# Side-chain changes in a nanobody modelled against a Rhodobacterales S30EA protein

Target, the sigma 54 modulation protein / S30EA ribosomal protein from Rhodobacterales (possibly a single domain of it): MQIQVNTDNFIHGDERVIEVAKAAVLNDLGHMDERLTRIEVHLKDQNAEKHGPDHILCTIEARPRGMDPMSAHHGAADIQAALKGSAKKLRTRLSSVFEKASAHR

Starting nanobody (VHH): QLQLVESGGGLVQAGGSMRLSCAASGSISNKDMGWHRQAPGKQRELVAAILKLGTVYDDSVKGRFTISRDNTKNTVYLQMNSLKVEDTAVYYCARISFPGGYLRFYWGQGTQVTVSS

Predicted structure:
């Protein structure tokens, strides 16, 4: 499984942010490692456009073997919460799709 | 290369406890470390990890398993309490690495844990 982390110009994409992203992916998607080829994490600070408290948007896209890519997103006040929310939503979606695929053969 | 040797596995009755050890051939300070397990006919899955930012546990072991480390002994531990038959697997110690954005695991040889009812 390949993991790529991308940030916009308003989020400093240093080692700290990359480690938080890898931890969130491992926590919710690590058990699917053999079924996924690629994980892309995108972090965006929305403060330039909005004044809301949930200004960090995380989008995670996963590419399952032999299937179309799927993604989930989550907005939060900080980077860790946005990552955790997005990874959890993506786990739920992938689990549902994988379960349906097994039931249909 | 960092070598990992697991020990402490064996046969245990359901409800019992067991502690696994993973001795590393060099320093594990500043390294992400973890335990995975593989039951017969199943994929290897994450059990627990110690990362720079904290610990991670699979939902099936939360509250029962504890990962810890002793950097002076270059050793990682997995304390397993309230063991269930479903915990039966080969347990692997791992160094977890992200070189160039690629998730990589460097495995030990594994230790068998068998939980009998």
């Amino acid at each position: 499984m390949q993991i790529q982390v991308n940030t916009d110009n308003f989020i400093h994409g240093d080692e700290r942010v990359i480690e938080v992203a890898k931890a969130a992916v491992l926590n919710d998607l690590g058990h699917m490692d053999e079924r996924l080829t690629r994980i892309e994490v995108h972090l965006k600070d929305q403060n330039a456009e909005k004044h809301g408290p949930d200004h960090i948007l995380c989008t995670i896209e996963a590419r399952p073997r032999g299937m179309d890519p799927m993604s989930a997103h989550h907005g939060a006040a900080d980077i860790q919460a946005a990552l955790k929310g997005s990874a959890k939503k993506l786990r739920t979606r992938l689990s549902s799709v994988f379960e349906k695929a097994s039931a249909h053969r | 290369q960092l070598q990992l040797v697991e020990s402490g596995g064996g046969l245990v009755q359901a409800g019992g406890s067991m502690r696994l050890s993973c001795a590393a051939s060099g320093s594990i300070s500043n390294k992400d470390m973890g335990w995975h397990r593989q039951a017969p006919g199943k994929q290897r899955e994450l059990v627990a990890a110690i990362l720079k930012l904290g610990t991670v546990y699979d939902d099936s072991v939360k509250g029962r398993f504890t990962i810890s480390r002793d950097n002076t002994k270059n050793t990682v531990y997995l304390q397993m309490n309230s063991l269930k038959v479903e915990d039966t697997a080969v347990y692997y110690c791992a160094r977890i690495s992200f070189p160039g954005g690629y998730l990589r695991f460097y495995w030990g040889q594994g230790t068998q844990v068998t939980v009998s009812s």

The site on the target comprises the N-terminal strand (M1, Q2, I3), a helical face (E15, R16, E19, V20, K22, A23, L26, N27), loop residues G30 and H31, and the further helical residues D33, K84, K88 and R91. Numbering is sequential along each chain and follows no antibody scheme.

All structures here are predictions, and every effect comes from comparing computed interfaces, with nothing measured. Each mutant is built on and compared with the incumbent, the top-ranked design at that point.

## 1. G54I+Y102I

Binder G54 lies in CDR2 and Y102 in CDR3. Neither has assignable contacts, because the starting nanobody cannot be placed reliably on the target. Predicted affinity rises sharply, and the mutant becomes the incumbent. I54 rests against target E19 and V20 and makes a backbone hydrogen bond to E19, while I102 only grazes target M1 and Q2. The added nonpolar bulk may anchor CDR2 on the helix, although the effects of the two changes are not separated.

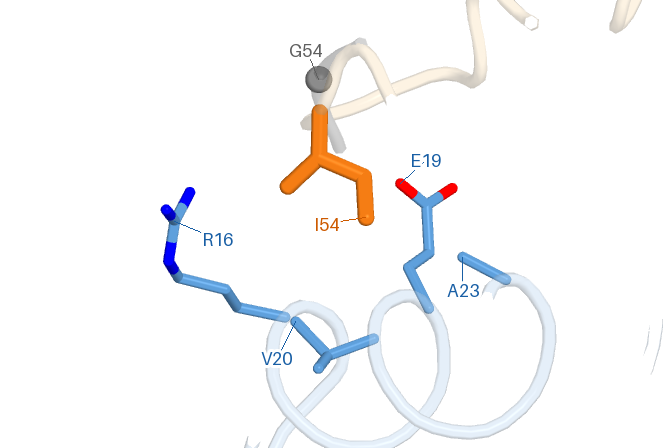
G54I near target R16, E19, V20 and A23, with the old binder laid onto the new pose, the old side chain gray, the new one orange and target residues blue. Here and below, any dashes link polar atoms that lie close in one sampled model; some don't hold up in repeat predictions, and the text doesn't count them.

## 2. I54A+V56L+L103F

In CDR2, I54 contacts target E19 and V20, and V56 meets A23. In CDR3, L103 lies against target L26 and D33 and shares a main-chain hydrogen bond with M1. The mutant ranks far lower. No dependable binding mode remains, perhaps because one side chain shrinks while two others crowd their sites.

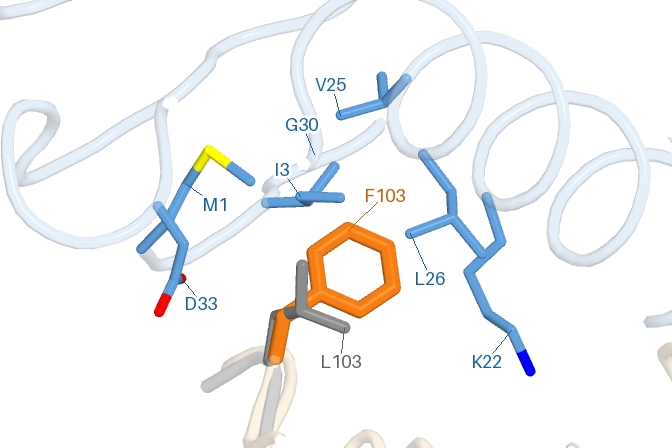
L103F amid target M1, I3, K22, L26 and D33.

## 3. I54A+P99E

I54, which covers target E19 and V20, is shortened alongside a change at CDR3 P99, which has no lasting target contact. Computed binding goes down. A54 merely brushes target A23, and E99 finds no partner. Binder L103 gains contact with target M1 and I3, but the salt bridge from binder D59 to target K84 is lost. Reduced packing at position 54 is the likely cause, though E99 may contribute.

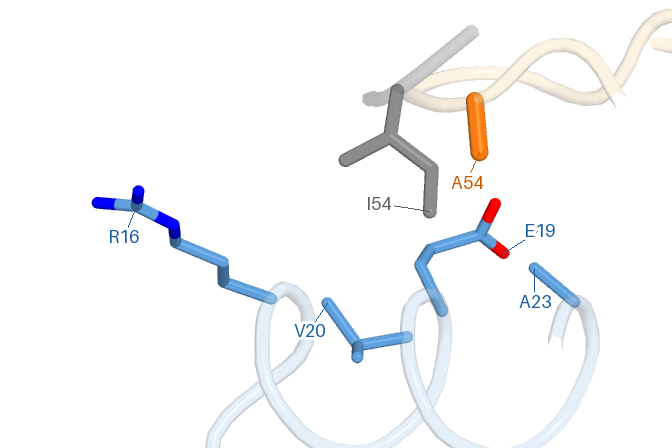
I54A beside target R16, E19, V20 and A23.

## 4. L51I

L51 in CDR2 sits against target A23. Replacing it with its isomer is predicted to be strongly deleterious, and the nanobody no longer docks in a defined way. Since size and hydrophobicity hardly differ, shape is the probable explanation: isoleucine branches next to the backbone, where there may be little room.

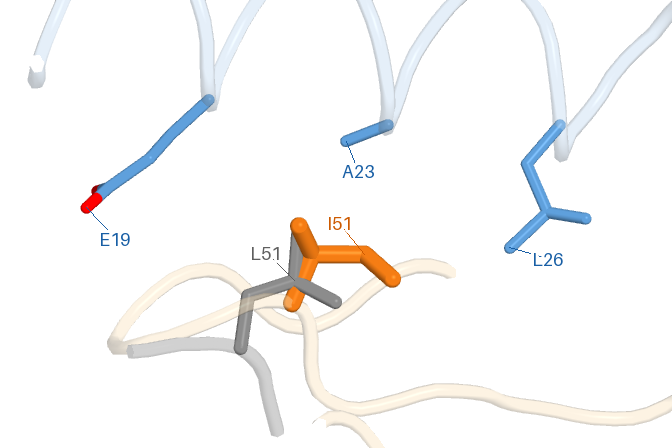
L51I facing target E19, A23 and L26.

## 5. A49V+L51V+D58P

Of these CDR2 residues, A49 has no stable contact, L51 meets target A23, and D58 skims N27. Predicted affinity falls steeply. V49 reaches target A23, and V51 touches E19 and A23. However, binder K52 loses its contact with target E15 and its backbone hydrogen bond to E19, and binder E45 loses its salt bridge to target R91. The branched valines or the rigid proline may shift how CDR2 is seated.

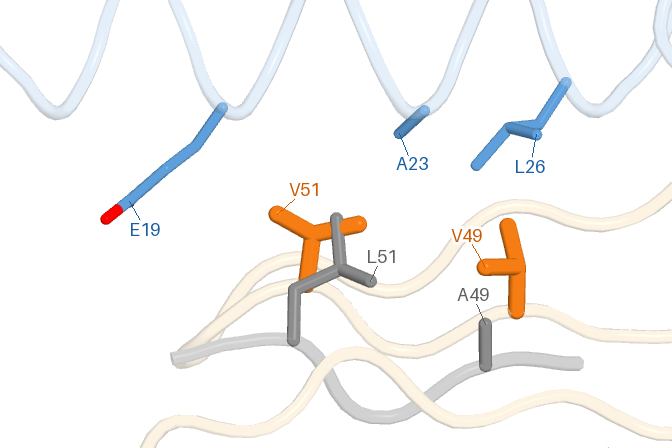
L51V and A49V with target E19, A23 and L26.

## 6. L51H

Histidine replaces the binder leucine that contacts target A23. The mutant ranks far below the incumbent and has no trustworthy placement. A polar imidazole is probably a poor match for the methyl group of A23, which offers no hydrogen bond to offset burial.

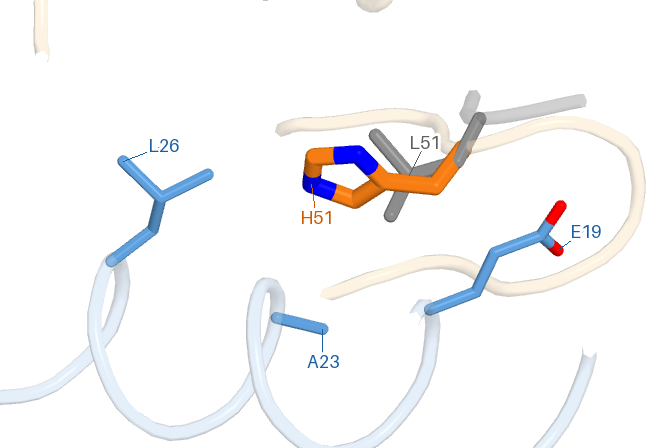
L51H next to target E19, A23 and L26.

## 7. L51F

The same leucine over target A23 becomes phenylalanine. Predicted affinity is higher, and the change is carried forward. F51 keeps the A23 contact and extends to target E19 and L26. The small alanine plausibly leaves a shallow hollow on the helix that a flat, nonpolar ring covers well.

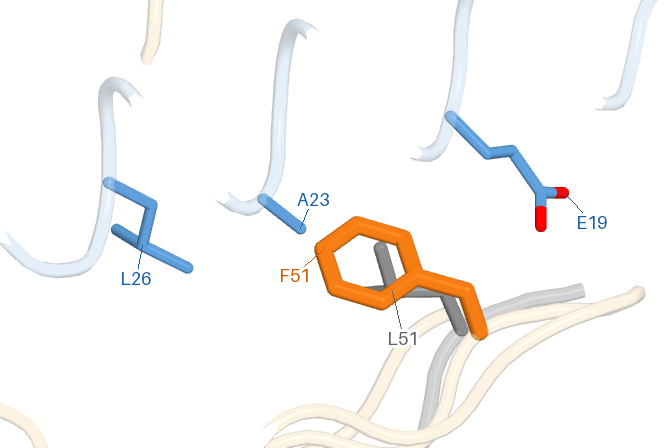
L51F opposite target E19, A23 and L26.

## 8. L53I

CDR2 L53 lies across target E15, R16 and E19, with a backbone hydrogen bond to E19. The change is predicted to be neutral, so leucine stays. I53 makes the same contacts, suggesting that these long, flexible target side chains accommodate either isomer.

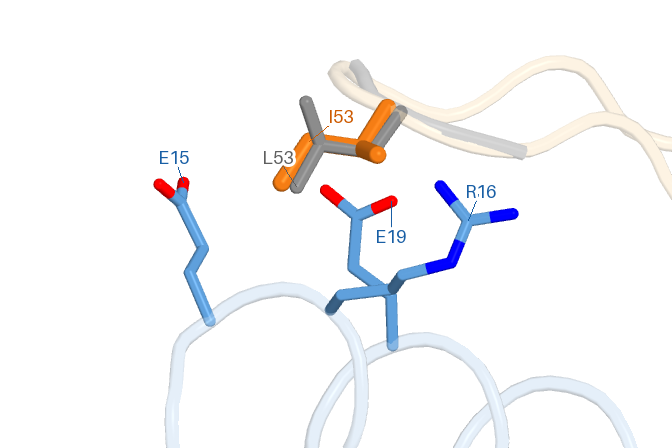
L53I alongside target E15, R16 and E19.

## 9. K52Y+I54N+G101L

Binder K52 forms a salt bridge with target E15, I54 contacts R16, E19 and V20, and both make backbone hydrogen bonds to E19. G101 in CDR3 pairs with the main chain of target I3. Computed binding goes down sharply, leaving no credible docked arrangement. Loss of the charge pair, polarity near V20 and crowding at the strand are all possible causes.

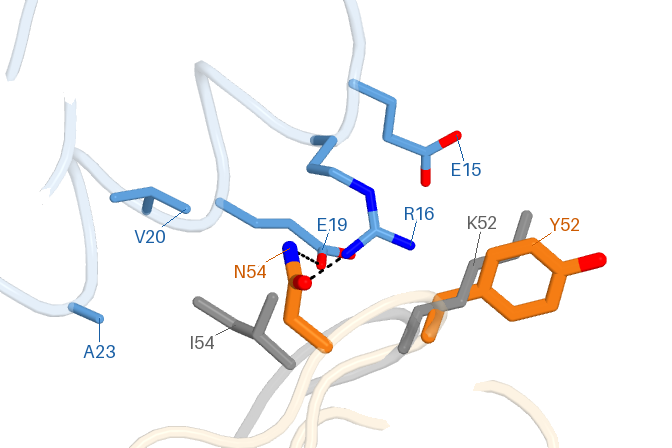
I54N and K52Y near target E15, R16, E19 and V20.

## 10. P99S+I102L+L103M

In CDR3, P99 has no persistent contact and I102 touches target Q2. L103 contacts target M1, L26 and D33 and pairs with the M1 backbone. The combination is predicted to be beneficial and becomes the incumbent.

S99 remains without a partner, while L102 covers both M1 and Q2. M103 retains the backbone bond and the M1 and D33 contacts, exchanging L26 for I3. Binder F51 also gains target K22, and binder F105 gains D33. More adaptable side chains may let CDR3 settle against the strand, but no single change can be credited.

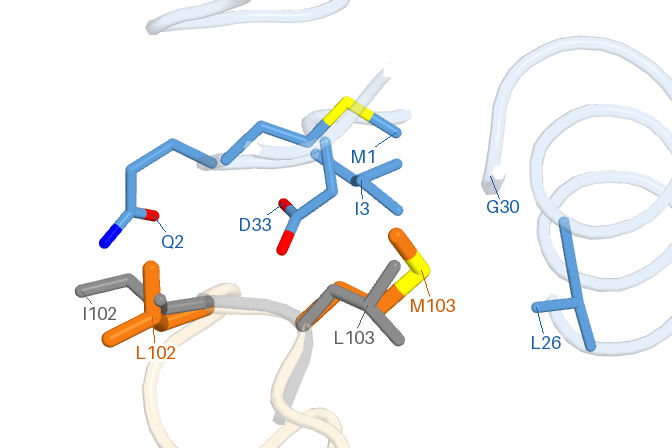
L103M and I102L with target M1, Q2, I3, L26 and D33.

## 11. T55I

T55 in CDR2 makes no sustained contact with the target. Predicted affinity is essentially unchanged, and the incumbent stands. I55 is equally unengaged, so its extra hydrophobic surface presumably has nothing to cover.

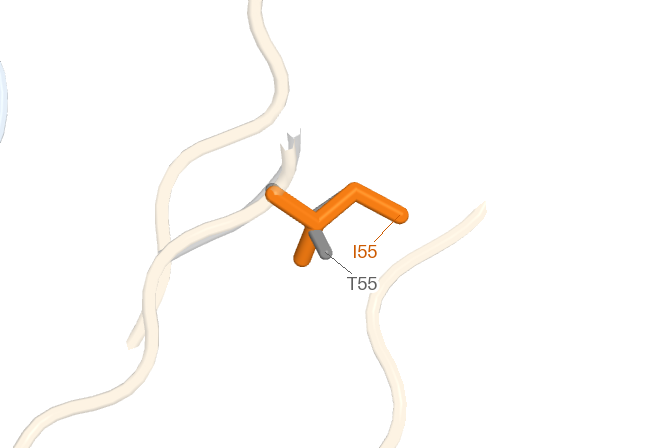
T55I, with no target residue near enough to draw.

## 12. A49W+L53R+M103I

Binder A49 grazes target L26, and L53 spans E15, R16 and E19. M103 lies among target M1, I3 and D33. This mutant ranks much lower, and its position on the target is unresolved. Tryptophan may be too large, arginine may be repelled by target R16, or isoleucine may fit poorly beside the strand.

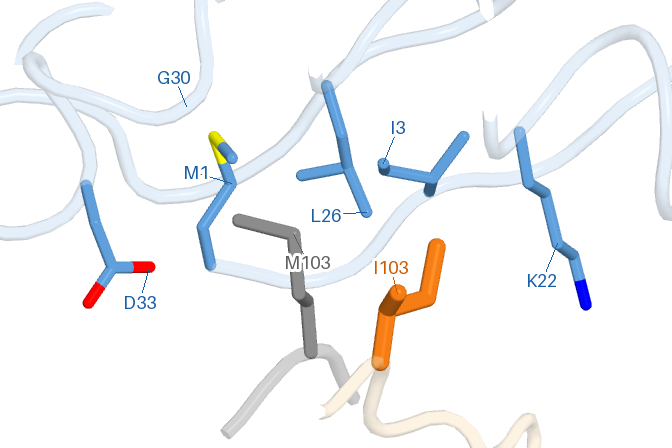
M103I amid target M1, I3, K22, L26 and D33.

## 13. D58G+G101N+L102I

Binder D58 lightly touches target N27, G101 hydrogen-bonds to the I3 backbone, and L102 rests on M1 and Q2. Predicted affinity is lower. G58 and N101 preserve the earlier contacts, but I102 only skims the strand, and binder E45 loses target H31 and its salt bridge to R91. Looser strand packing or altered loop flexibility may be responsible.

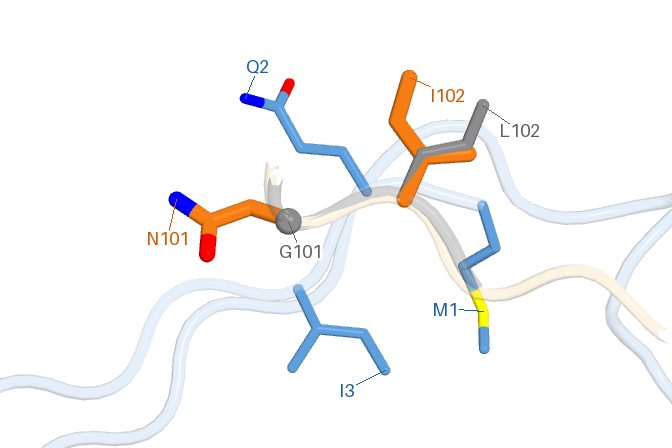
G101N and L102I beside target M1, Q2 and I3.

## 14. F51S+L53W

Binder F51 covers target E19, K22, A23 and L26, while L53 lies over E15, R16 and E19. The pair is predicted to be strongly deleterious, and no reliable complex emerges. Serine probably leaves the nonpolar patch uncovered, and the bulky tryptophan may add a penalty of its own.

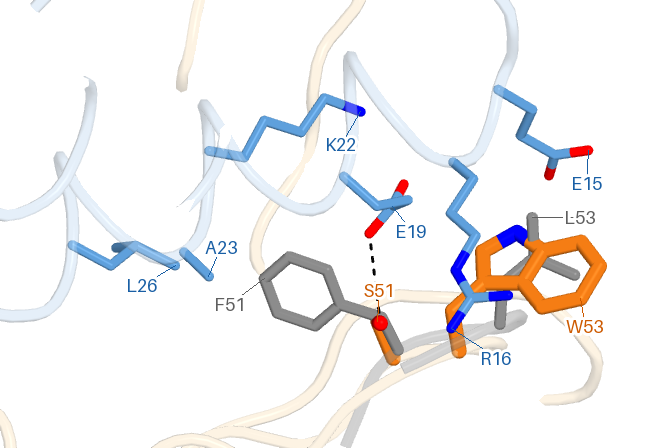
L53W and F51S along target E15, R16, E19, K22, A23 and L26.

## 15. F105H

F105 in CDR3 leans on target L26 and D33. The mutant ranks about level with the incumbent and is not adopted. H105 keeps only a faint contact with L26, which suggests that the phenylalanine's packing adds little here.

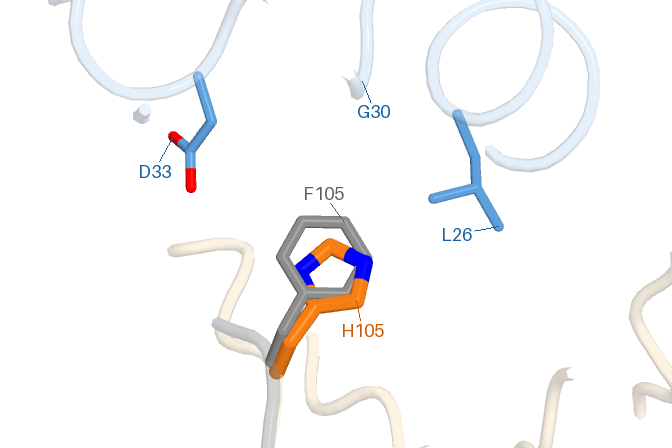
F105H near target L26, G30 and D33.

## 16. G100Q

G100 in CDR3 makes marginal contact with target Q2. Computed binding holds steady, and glycine is retained. Q100 touches Q2 just as lightly, so the added side chain probably points toward solvent.

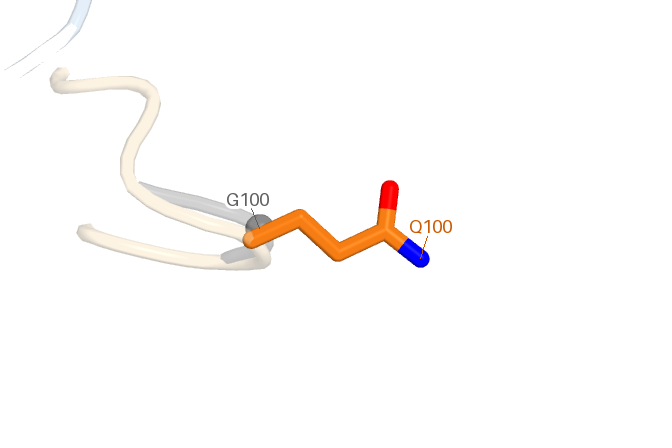
G100Q, with no target residue within drawing distance.

## 17. I54L+F98N

Binder I54 contacts target R16, E19 and V20, and F98 in CDR3 bridges target I3 and K22. Predicted affinity falls by a wide margin. L54 keeps its backbone hydrogen bond but loses R16, and N98 loses I3. Salt bridges from binder E45 and D59 to target R91 and K88, respectively, also disappear. Binder M103 gains target L26, and binder D32 moves away from the like-charged target E19, evidently without compensating. Thinner packing may tilt the nanobody, but either change could be the cause.

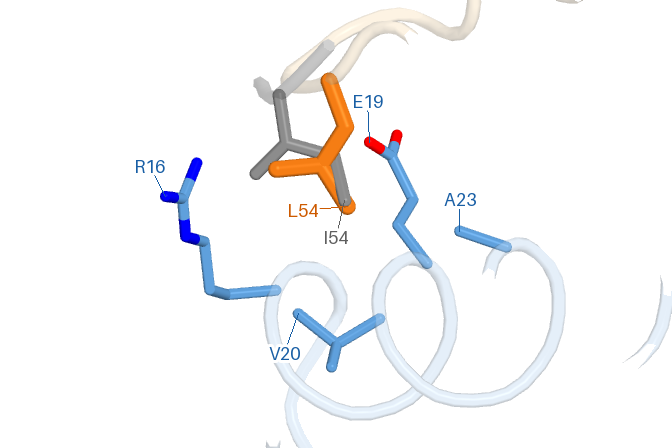
I54L facing target R16, E19, V20 and A23.

## 18. D58N+L102Q

Binder D58 brushes target N27, and L102 lies on M1 and Q2. The changes are predicted to be neutral together and are not kept. N58 still brushes N27, while Q102 contacts M1 and hydrogen-bonds to its backbone. Target N27 gains packing from binder V56 and a backbone hydrogen bond from Y57. These additions may offset binder E45's loss of target H31 and R91.

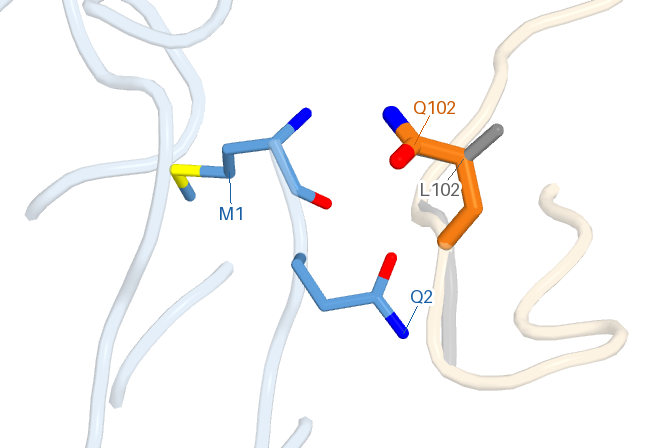
L102Q next to target M1 and Q2.

## 19. F51I+D58A+F98R

Binder F51 spans target E19, K22, A23 and L26, D58 skims N27, and F98 meets I3 and K22. The mutant ranks far lower and lacks a well-defined docking position. Isoleucine at 51 is already unfavorable by itself in mutant 4, and R98 may add repulsion from target K22.

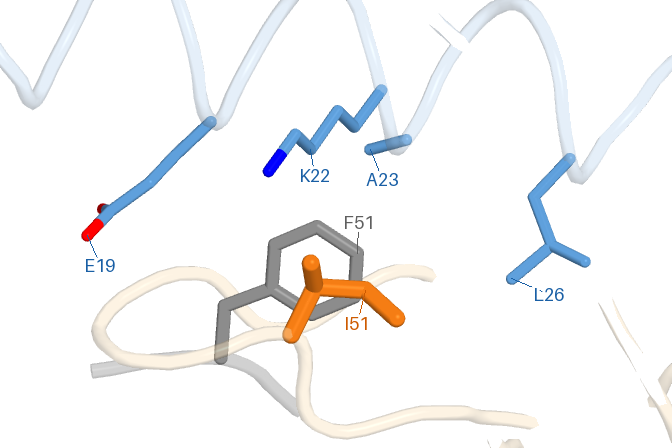
F51I opposite target E19, K22, A23 and L26.

## The final design

The best design overall is mutant 10, which differs from the start by L51F+G54I+P99S+Y102L+L103M. It ranks far higher than the starting nanobody, and its interface is predicted with confidence.

Final sequence: QLQLVESGGGLVQAGGSMRLSCAASGSISNKDMGWHRQAPGKQRELVAAIFKLITVYDDSVKGRFTISRDNTKNTVYLQMNSLKVEDTAVYYCARISFSGGLMRFYWGQGTQVTVSS

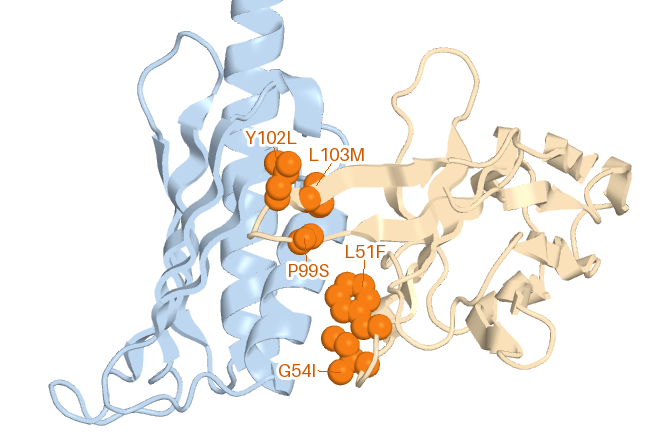
The whole final complex, with the target pale blue, the binder pale orange and side chains that differ from the start as orange spheres.

## What this target wants from a binder

The predictions favor nonpolar CDR2 side chains along the target helix. The clearest preference is at binder position 51, where phenylalanine covers target E19, K22, A23 and L26 and outranks leucine. Isoleucine appears to suit position 54, over target R16, E19 and V20, although it is never varied alone. Position 53 accepts leucine or isoleucine. Binder K52 pairs with target E15, and residues 52 to 54 make backbone hydrogen bonds to target E19.

In CDR3, the favored arrangement joins the backbones of G101 and M103 to target I3 and M1. Hydrophobic side chains support it, with L102 and M103 on the strand and F98 between strand and helix, though this evidence comes from combined changes. The binder framework adds salt bridges from D59 to target K84 and K88 and from E45 to R91, the last of which is lost in one mutant at no net predicted cost. Binder positions 55, 100 and 105 tolerate the substitutions tried, without gain.

The predictions argue against β-branched or polar residues at binder position 51. Less certainly, they also disfavor small or polar residues at 54, polar or positive residues at 98, and replacing the glycine at 101.